Client: A tryptophan sits amid the loops of this site on peptide methionine sulfoxide reductase MsrB. What does a nanobody need in order to fit there?

The target is: MPDAKTKTTDDKVIKSEEQWRRELSPIQYAVLREKATERPFSGEYEHDHRAGTYVCAGCGNVLFESDAKFDSGCGWPSFTQPAVESHVDEERDVSHGMIRTEVLCAKCSGHLGHVFPDGPGPTGLRYCINSAALKLEPK

The starting nanobody is: EVQLVESGGGLVQPGRSLTLSCAASGFTSPGYVMGWYRQAPGKQRELVAAIFEGLTNLADSVKGRFTISRDNAKNSIYLQMNSLRPEDTALYYCAAADVDTETPYYWGQGTQVTVSS

Predicted starting complex, target first:
Amino acid sequence: MPDAKTKTTDDKVIKSEEQWRRELSPIQYAVLREKATERPFSGEYEHDHRAGTYVCAGCGNVLFESDAKFDSGCGWPSFTQPAVESHVDEERDVSHGMIRTEVLCAKCSGHLGHVFPDGPGPTGLRYCINSAALKLEPK
Amino acid sequence: EVQLVESGGGLVQPGRSLTLSCAASGFTSPGYVMGWYRQAPGKQRELVAAIFEGLTNLADSVKGRFTISRDNAKNSIYLQMNSLRPEDTALYYCAAADVDTETPYYWGQGTQVTVSS
Repeated sequence: MPDAKTKTTDDKVIKSEEQWRRELSPIQYAVLREKATERPFSGEYEHDHRAGTYVCAGCGNVLFESDAKFDSGCGWPSFTQPAVESHVDEERDVSHGMIRTEVLCAKCSGHLGHVFPDGPGPTGLRYCINSAALKLEPK
Repeated sequence: EVQLVESGGGLVQPGRSLTLSCAASGFTSPGYVMGWYRQAPGKQRELVAAIFEGLTNLADSVKGRFTISRDNAKNSIYLQMNSLRPEDTALYYCAAADVDTETPYYWGQGTQVTVSS
């Protein structure tokens, strides 16, 4: 029996790939829609220390807060936890002969990156996120 | 299979220097970011230094004192630690990850550095 108490609200962002190509820069489209990974240490936010909220570059969904950001050394912006748990989706990714957990924007399904169980904080998690998937809204 | 072996740790007096080495096997060198991490008792593990294709990232606490370098021919990285302080006391780990396939980090067993008079 499905859980009849859980209701899905229709706040998803659904656009054609043609619309996404028009609205997103080439690197944003490659990351968010084609699951590409930007070059390490090349992204806008890798060394960014500003306070603020990181939203989805595709749809504006709130994803991470700067106080969860840390220097992981991996070459991409890294966070110990999402700003709101339900704003990201996590899916098993078995590509490349590995089991990894893909992280997606829950609103538009844009690919953000991956989460690993090797984080330094109390969560034990490292959300390794492409800069091109994010937009910082400074405090 | 990637394996990382650290060496060079030890007990040293404040103000002295040490060089840590990490020998790696089982990977193609250009595809990996490599780095040094440390964990002091009761503290979270933290980045010390990372290197990828000549690009380096050093923690603010060690800038001006520590240097990271890489020898691709030996599949090795080095951490030169100068002007050591008691707060540098920690278990130092070498770690690496394949950036093209976004692997989890591979971790070494660690080498202890103790800075004490």

Consultant: That residue is the target's Trp76, which the binder's CDR3 touches. Numbering is sequential along each chain, with no antibody scheme. All the structures and binding effects here come from computation rather than measurement.

Client: What does N57R+T103G do?

Consultant: Predicted affinity rises, and this becomes the parent sequence. In CDR2, Asn57 rests against the target's His47. The longer, positive arginine keeps that contact, forms a salt bridge with target Glu46 and hydrogen-bonds to the backbone of Phe41. In CDR3, glycine gives up most of the threonine's contact with target Met98. Arginine looks the likelier contributor, but the trial does not separate them.

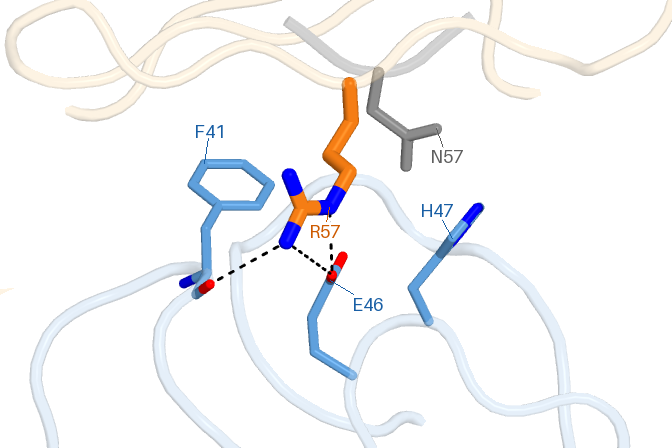
N57R is shown with the old side chain in gray, the new one in orange, and target Phe41, Glu46 and His47 in blue. In every panel, a dashed line is a polar contact in that particular model; the text counts only contacts that most of the models share.

Client: How about F52R+D100F+Y105D?

Consultant: It scores far below the parent sequence, and no reliable binding arrangement emerges. Binder Asp100 only grazes the target, but Phe52 lies against target Pro40 and Phe41, while Tyr105 hydrogen-bonds to the target backbone at Ser72 and Cys74. Trading both rings for charges may undo those attachments.

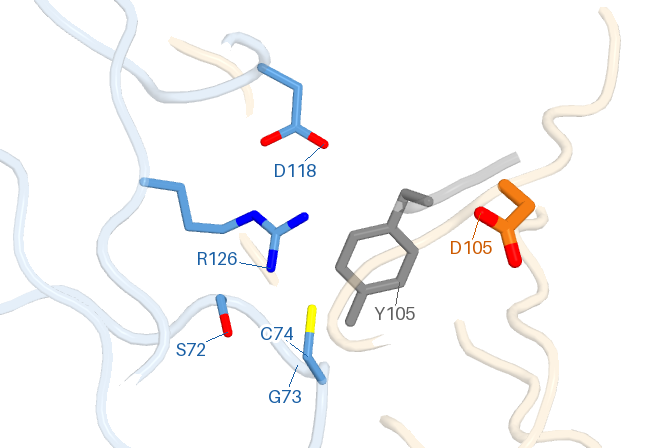
Y105D is shown with target Ser72, Gly73, Cys74, Asp118 and Arg126.

Client: And E53T+D100I+G103T?

Consultant: Predicted affinity is much lower, with the nanobody's placement uncertain. Threonine cannot reproduce the salt bridge from CDR2's Glu53 to target Arg39, though either CDR3 change could also be responsible.

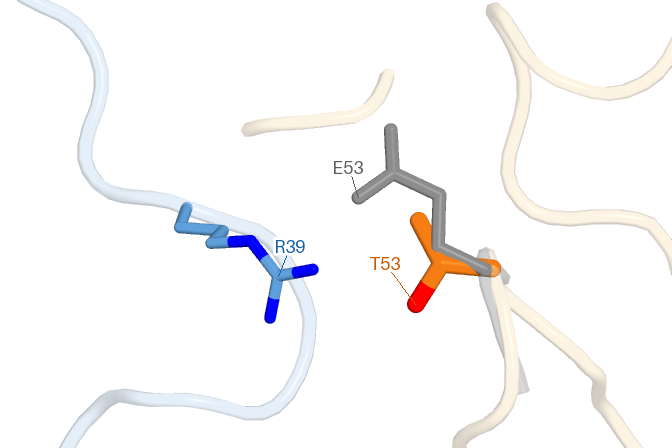
E53T is laid onto the earlier design's pose beside target Arg39.

Client: What about L55Q alone?

Consultant: It scores about level, so the parent sequence stays. In CDR2, Leu55 just brushes target Pro40 and Phe41. Glutamine settles against Phe41 without evident benefit.

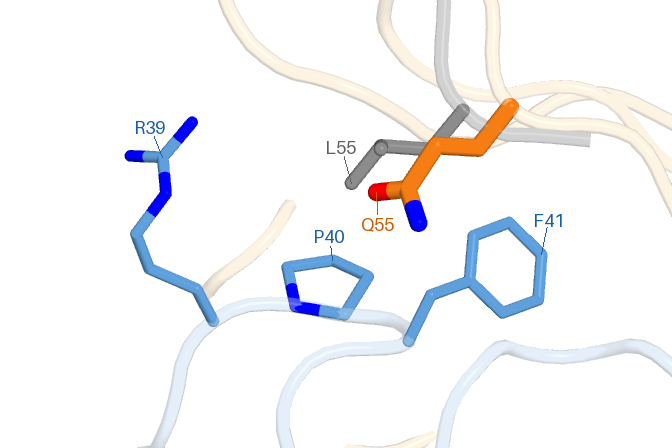
L55Q appears with target Arg39, Pro40 and Phe41.

Client: How does V33Y+F52V fare?

Consultant: It is expected to be a much weaker binder, with no dependable pose. Val33 in CDR1 and Phe52 in CDR2 share the target's Phe41. Enlarging one while shrinking the other may spoil the fit around that ring.

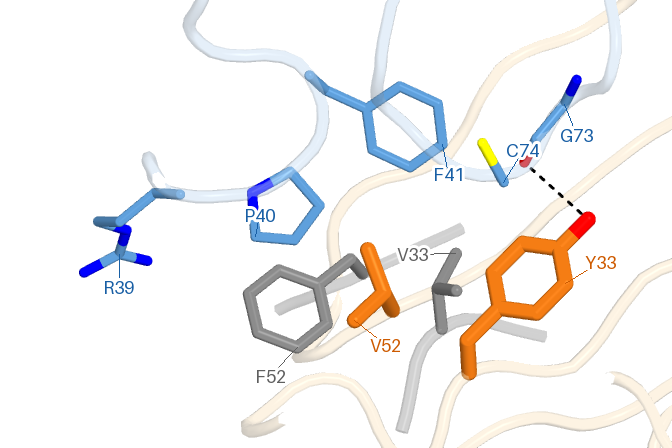
V33Y+F52V appears with target Pro40, Phe41, Gly73 and Cys74.

Client: What comes of A50I+E53A+T101N?

Consultant: Predicted affinity falls steeply, and the new contacts cannot be trusted. The binder's small Ala50 sits against target Gly73, where isoleucine may lack room. The trial also removes the charge facing target Arg39 and alters a CDR3 residue touching target His96 and Met98, so the cause is unresolved.

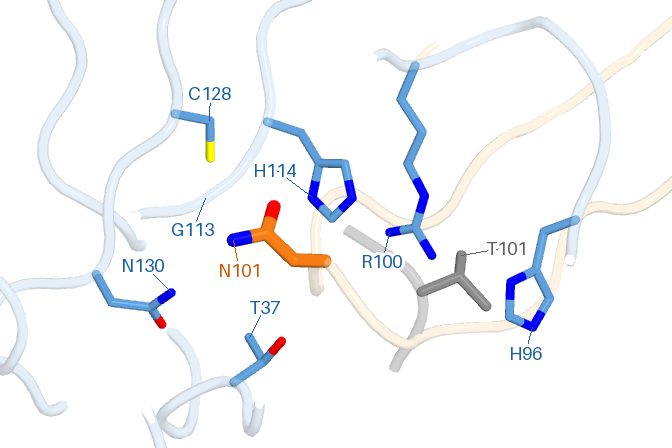
T101N is drawn with target Thr37, His96, Arg100 and His114.

Client: And A50Y+F52M+P104D?

Consultant: It is far inferior by the score and finds no convincing placement. The original residues make nonpolar contacts with the target: Ala50 with Gly73, Phe52 with Pro40 and Phe41, and Pro104 with Phe116. Added bulk, a lost aromatic ring and a new charge could each interfere.

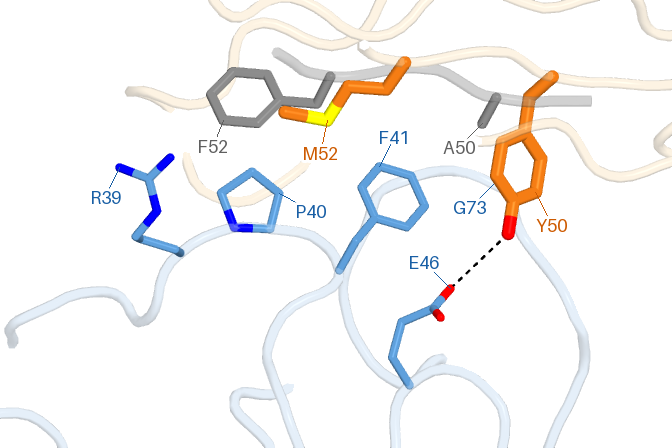
A50Y+F52M is drawn with target Pro40, Phe41, Glu46 and Gly73.

Client: What happens with E53Y+L55F+G103Q?

Consultant: It scores below the parent sequence. Binder Phe55 and Gln103 make fuller contact with target Phe41 and Met98, respectively, but Tyr53 finds no lasting partner to replace target Arg39. The extra packing may not repay the lost salt bridge or glycine's flexibility.

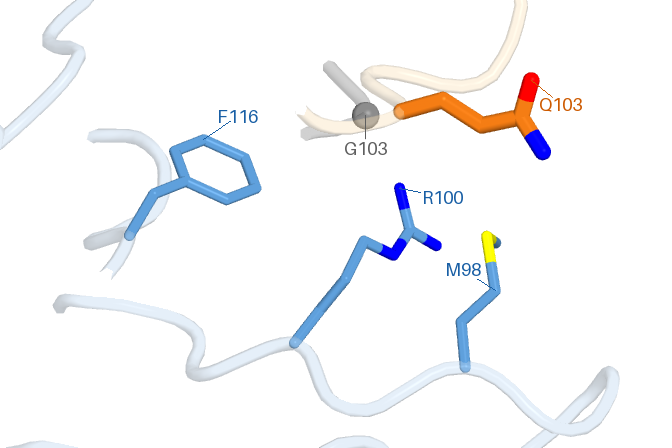
G103Q is shown with target Met98, Arg100 and Phe116.

Client: How about R57H+V99L?

Consultant: Predicted affinity is far lower, and the complex is too uncertain to read. Histidine is shorter than arginine and mostly neutral, so it probably loses the salt bridge to target Glu46. Leucine may also crowd the spot where CDR3's Val99 meets target Pro40 and Trp76.

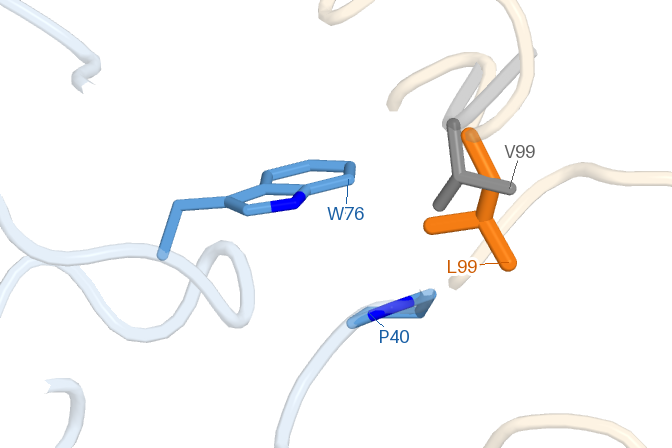
V99L is shown with target Pro40 and Trp76.

Client: What does E102M do?

Consultant: Predicted affinity rises sharply, making this the new parent sequence. In CDR3, Glu102 hydrogen-bonds to target Thr37 and His114. Methionine instead nestles among target Thr37, Trp76, Gly113, Phe116, Cys128, Ile129 and Asn130, while its backbone bonds to Arg100. A flexible, uncharged side chain plausibly suits this partly hydrophobic pocket better than a carboxylate that is costly to bury. The gain comes even though binder Glu53 loses its salt bridge.

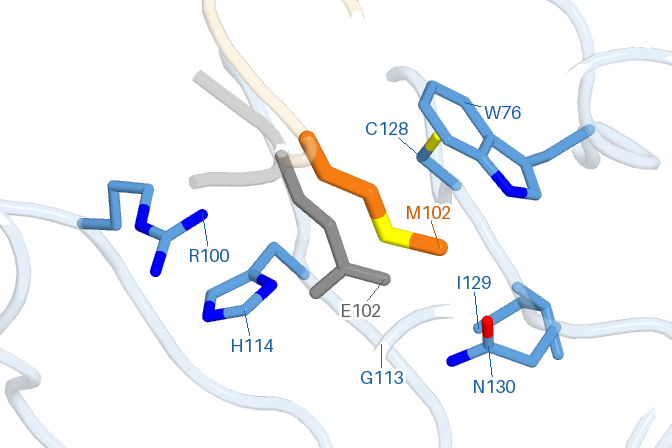
E102M appears among target Trp76, Arg100, Gly113, His114, Cys128, Ile129 and Asn130.

Client: And P104Y?

Consultant: It scores far below the parent sequence. Binder Pro104 leans on target Phe116, whereas tyrosine here only skims Arg126. Hydrogen bonds from binder Arg45 to target Asp118 and from binder Met102 to target Arg100 also disappear, suggesting a wider disturbance.

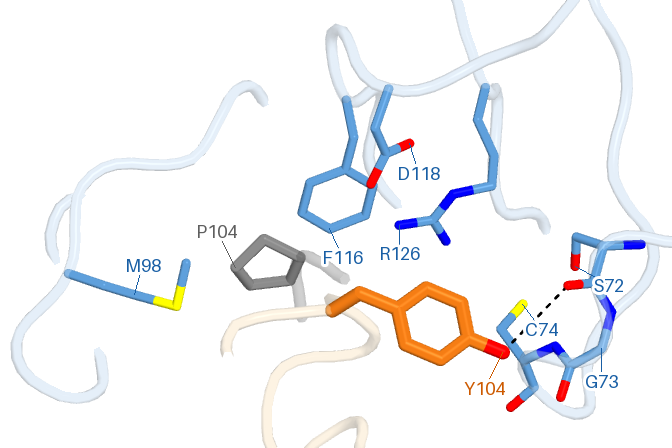
P104Y appears with target Met98, Phe116, Asp118 and Arg126.

Client: What about A97T+T101L?

Consultant: This is expected to be a weaker binder. In CDR3, Ala97 has no consistent partner, and threonine reaches target Cys74. Leu101 trades a hydrogen bond with target Arg100 for contact with His96 and Met98. Meanwhile binder Val99 loses target Trp76, which may offset the additions.

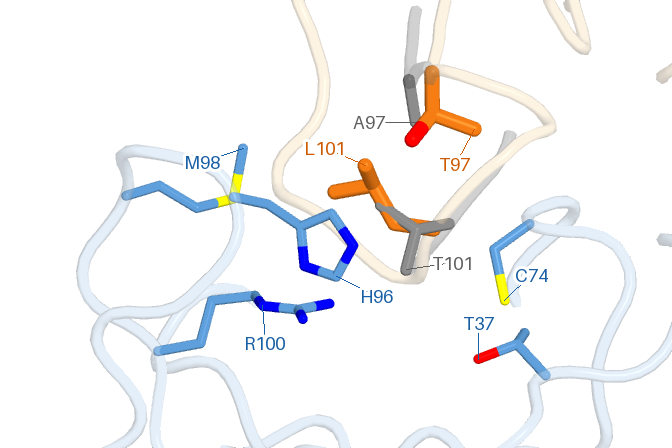
A97T+T101L is drawn with target Cys74, His96, Met98 and Arg100.

Client: And A97T by itself?

Consultant: Predicted affinity is again lower than for the parent sequence. Threonine again touches target Cys74, while binder Val99 loses target Trp76 and binder Arg45 loses its bond to target Asp118. Both trials share these losses, so the branched side chain may be nudging the interface out of place.

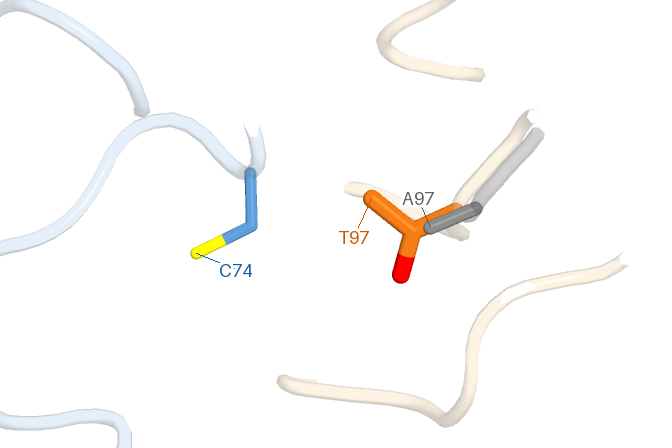
A97T is drawn beside target Cys74.

Client: How does V99Y fare?

Consultant: It is far inferior by the score. Tyrosine touches target Pro40 and Trp76 just as valine does, but binder Met102 loses target Ile129 and Asn130. The larger ring may keep methionine from seating fully.

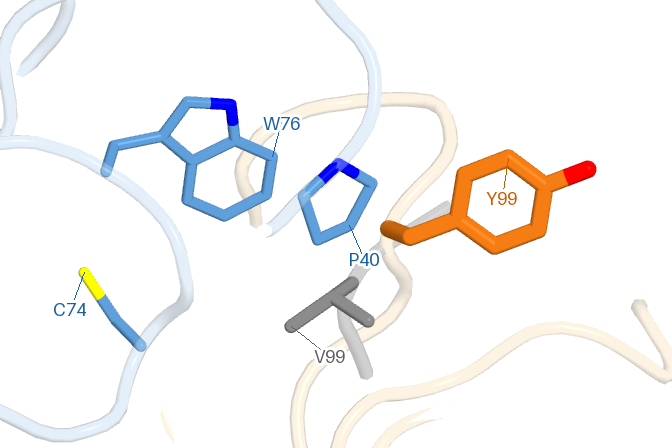
V99Y is shown with target Pro40, Cys74 and Trp76.

Client: What about F52Y?

Consultant: Predicted affinity is essentially unchanged, and the parent sequence keeps phenylalanine. Either ring covers target Pro40 and Phe41, and the hydroxyl seems to add nothing.

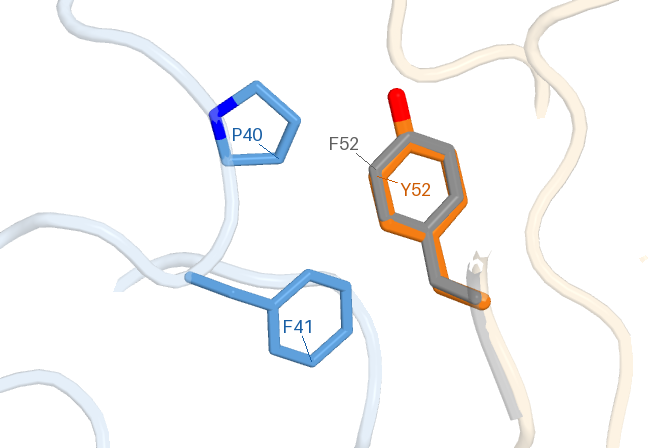
F52Y is shown with target Pro40 and Phe41.

Client: And P104D?

Consultant: Predicted affinity falls a long way. Aspartate still touches target Phe116, but binder Arg45 and Met102 lose their hydrogen bonds. A carboxylate is probably a poor partner for that aromatic surface.

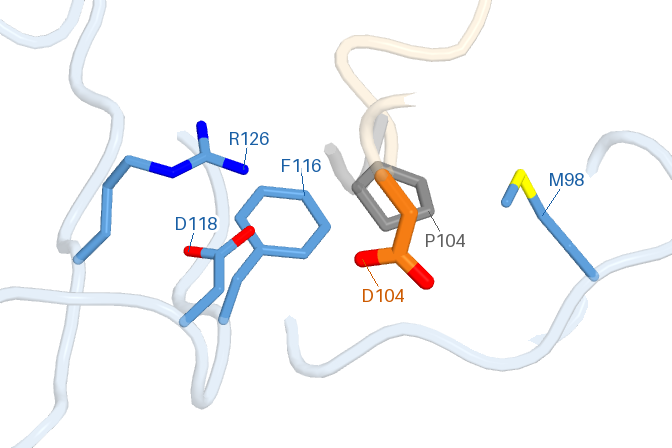
P104D appears with target Met98, Phe116, Asp118 and Arg126.

Client: What comes of L55V+P104Y+Y105R?

Consultant: It scores above the parent sequence and replaces it. Binder Val55 touches target Phe41 as leucine does. Arg105 loses tyrosine's hydrogen bond to target Cys74, keeps the one to Ser72 and adds a salt bridge with Asp118, despite lying near the target's positive Arg126. Binder Tyr104 now rests on target Met98 as well as Phe116. Since P104Y alone scores far below its parent sequence, its effect seems to depend on the accompanying changes, most plausibly the neighboring arginine, though no trial isolates that.

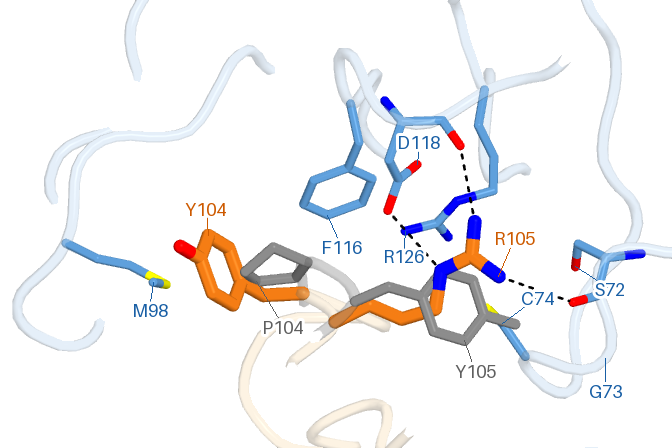
P104Y+Y105R appears with target Ser72, Cys74, Met98, Phe116, Asp118 and Arg126.

Client: Which design is best overall?

Consultant: The one carrying L55V+N57R+E102M+T103G+P104Y+Y105R. Its predicted affinity is far higher than the starting nanobody's, and its interface is modelled with confidence.

Its sequence is: EVQLVESGGGLVQPGRSLTLSCAASGFTSPGYVMGWYRQAPGKQRELVAAIFEGVTRLADSVKGRFTISRDNAKNSIYLQMNSLRPEDTALYYCAAADVDTMGYRYWGQGTQVTVSS

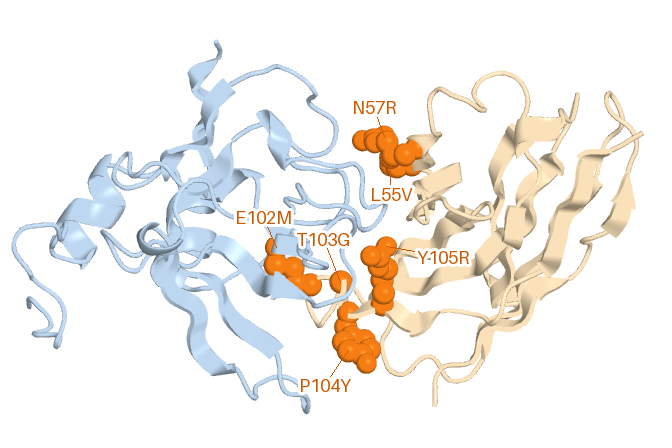
The whole final complex shows the target in pale blue and the binder in pale orange, with side chains that differ from the start as orange spheres.

Client: So what does this target want from a binder?

Consultant: The predictions most clearly favor methionine at binder position 102, filling the pocket by target Trp76. They also favor an aromatic ring at 52 against target Pro40 and Phe41. Arginines at 57 and 105 face target Glu46 and Asp118, although both are supported only in combination with other changes. Position 104 needs to cover target Phe116, with proline or, in the final combination, tyrosine.

Around these, the best-scoring design keeps compact binder residues at Val33, Ala50, Ala97, Val99 and Gly103, with Glu53 opposite target Arg39. The predictions argue against extra bulk at 97 or 99, aspartate at 104, and tyrosine introduced there alone. They also caution against gaining a local contact at the expense of those around the target's tryptophan.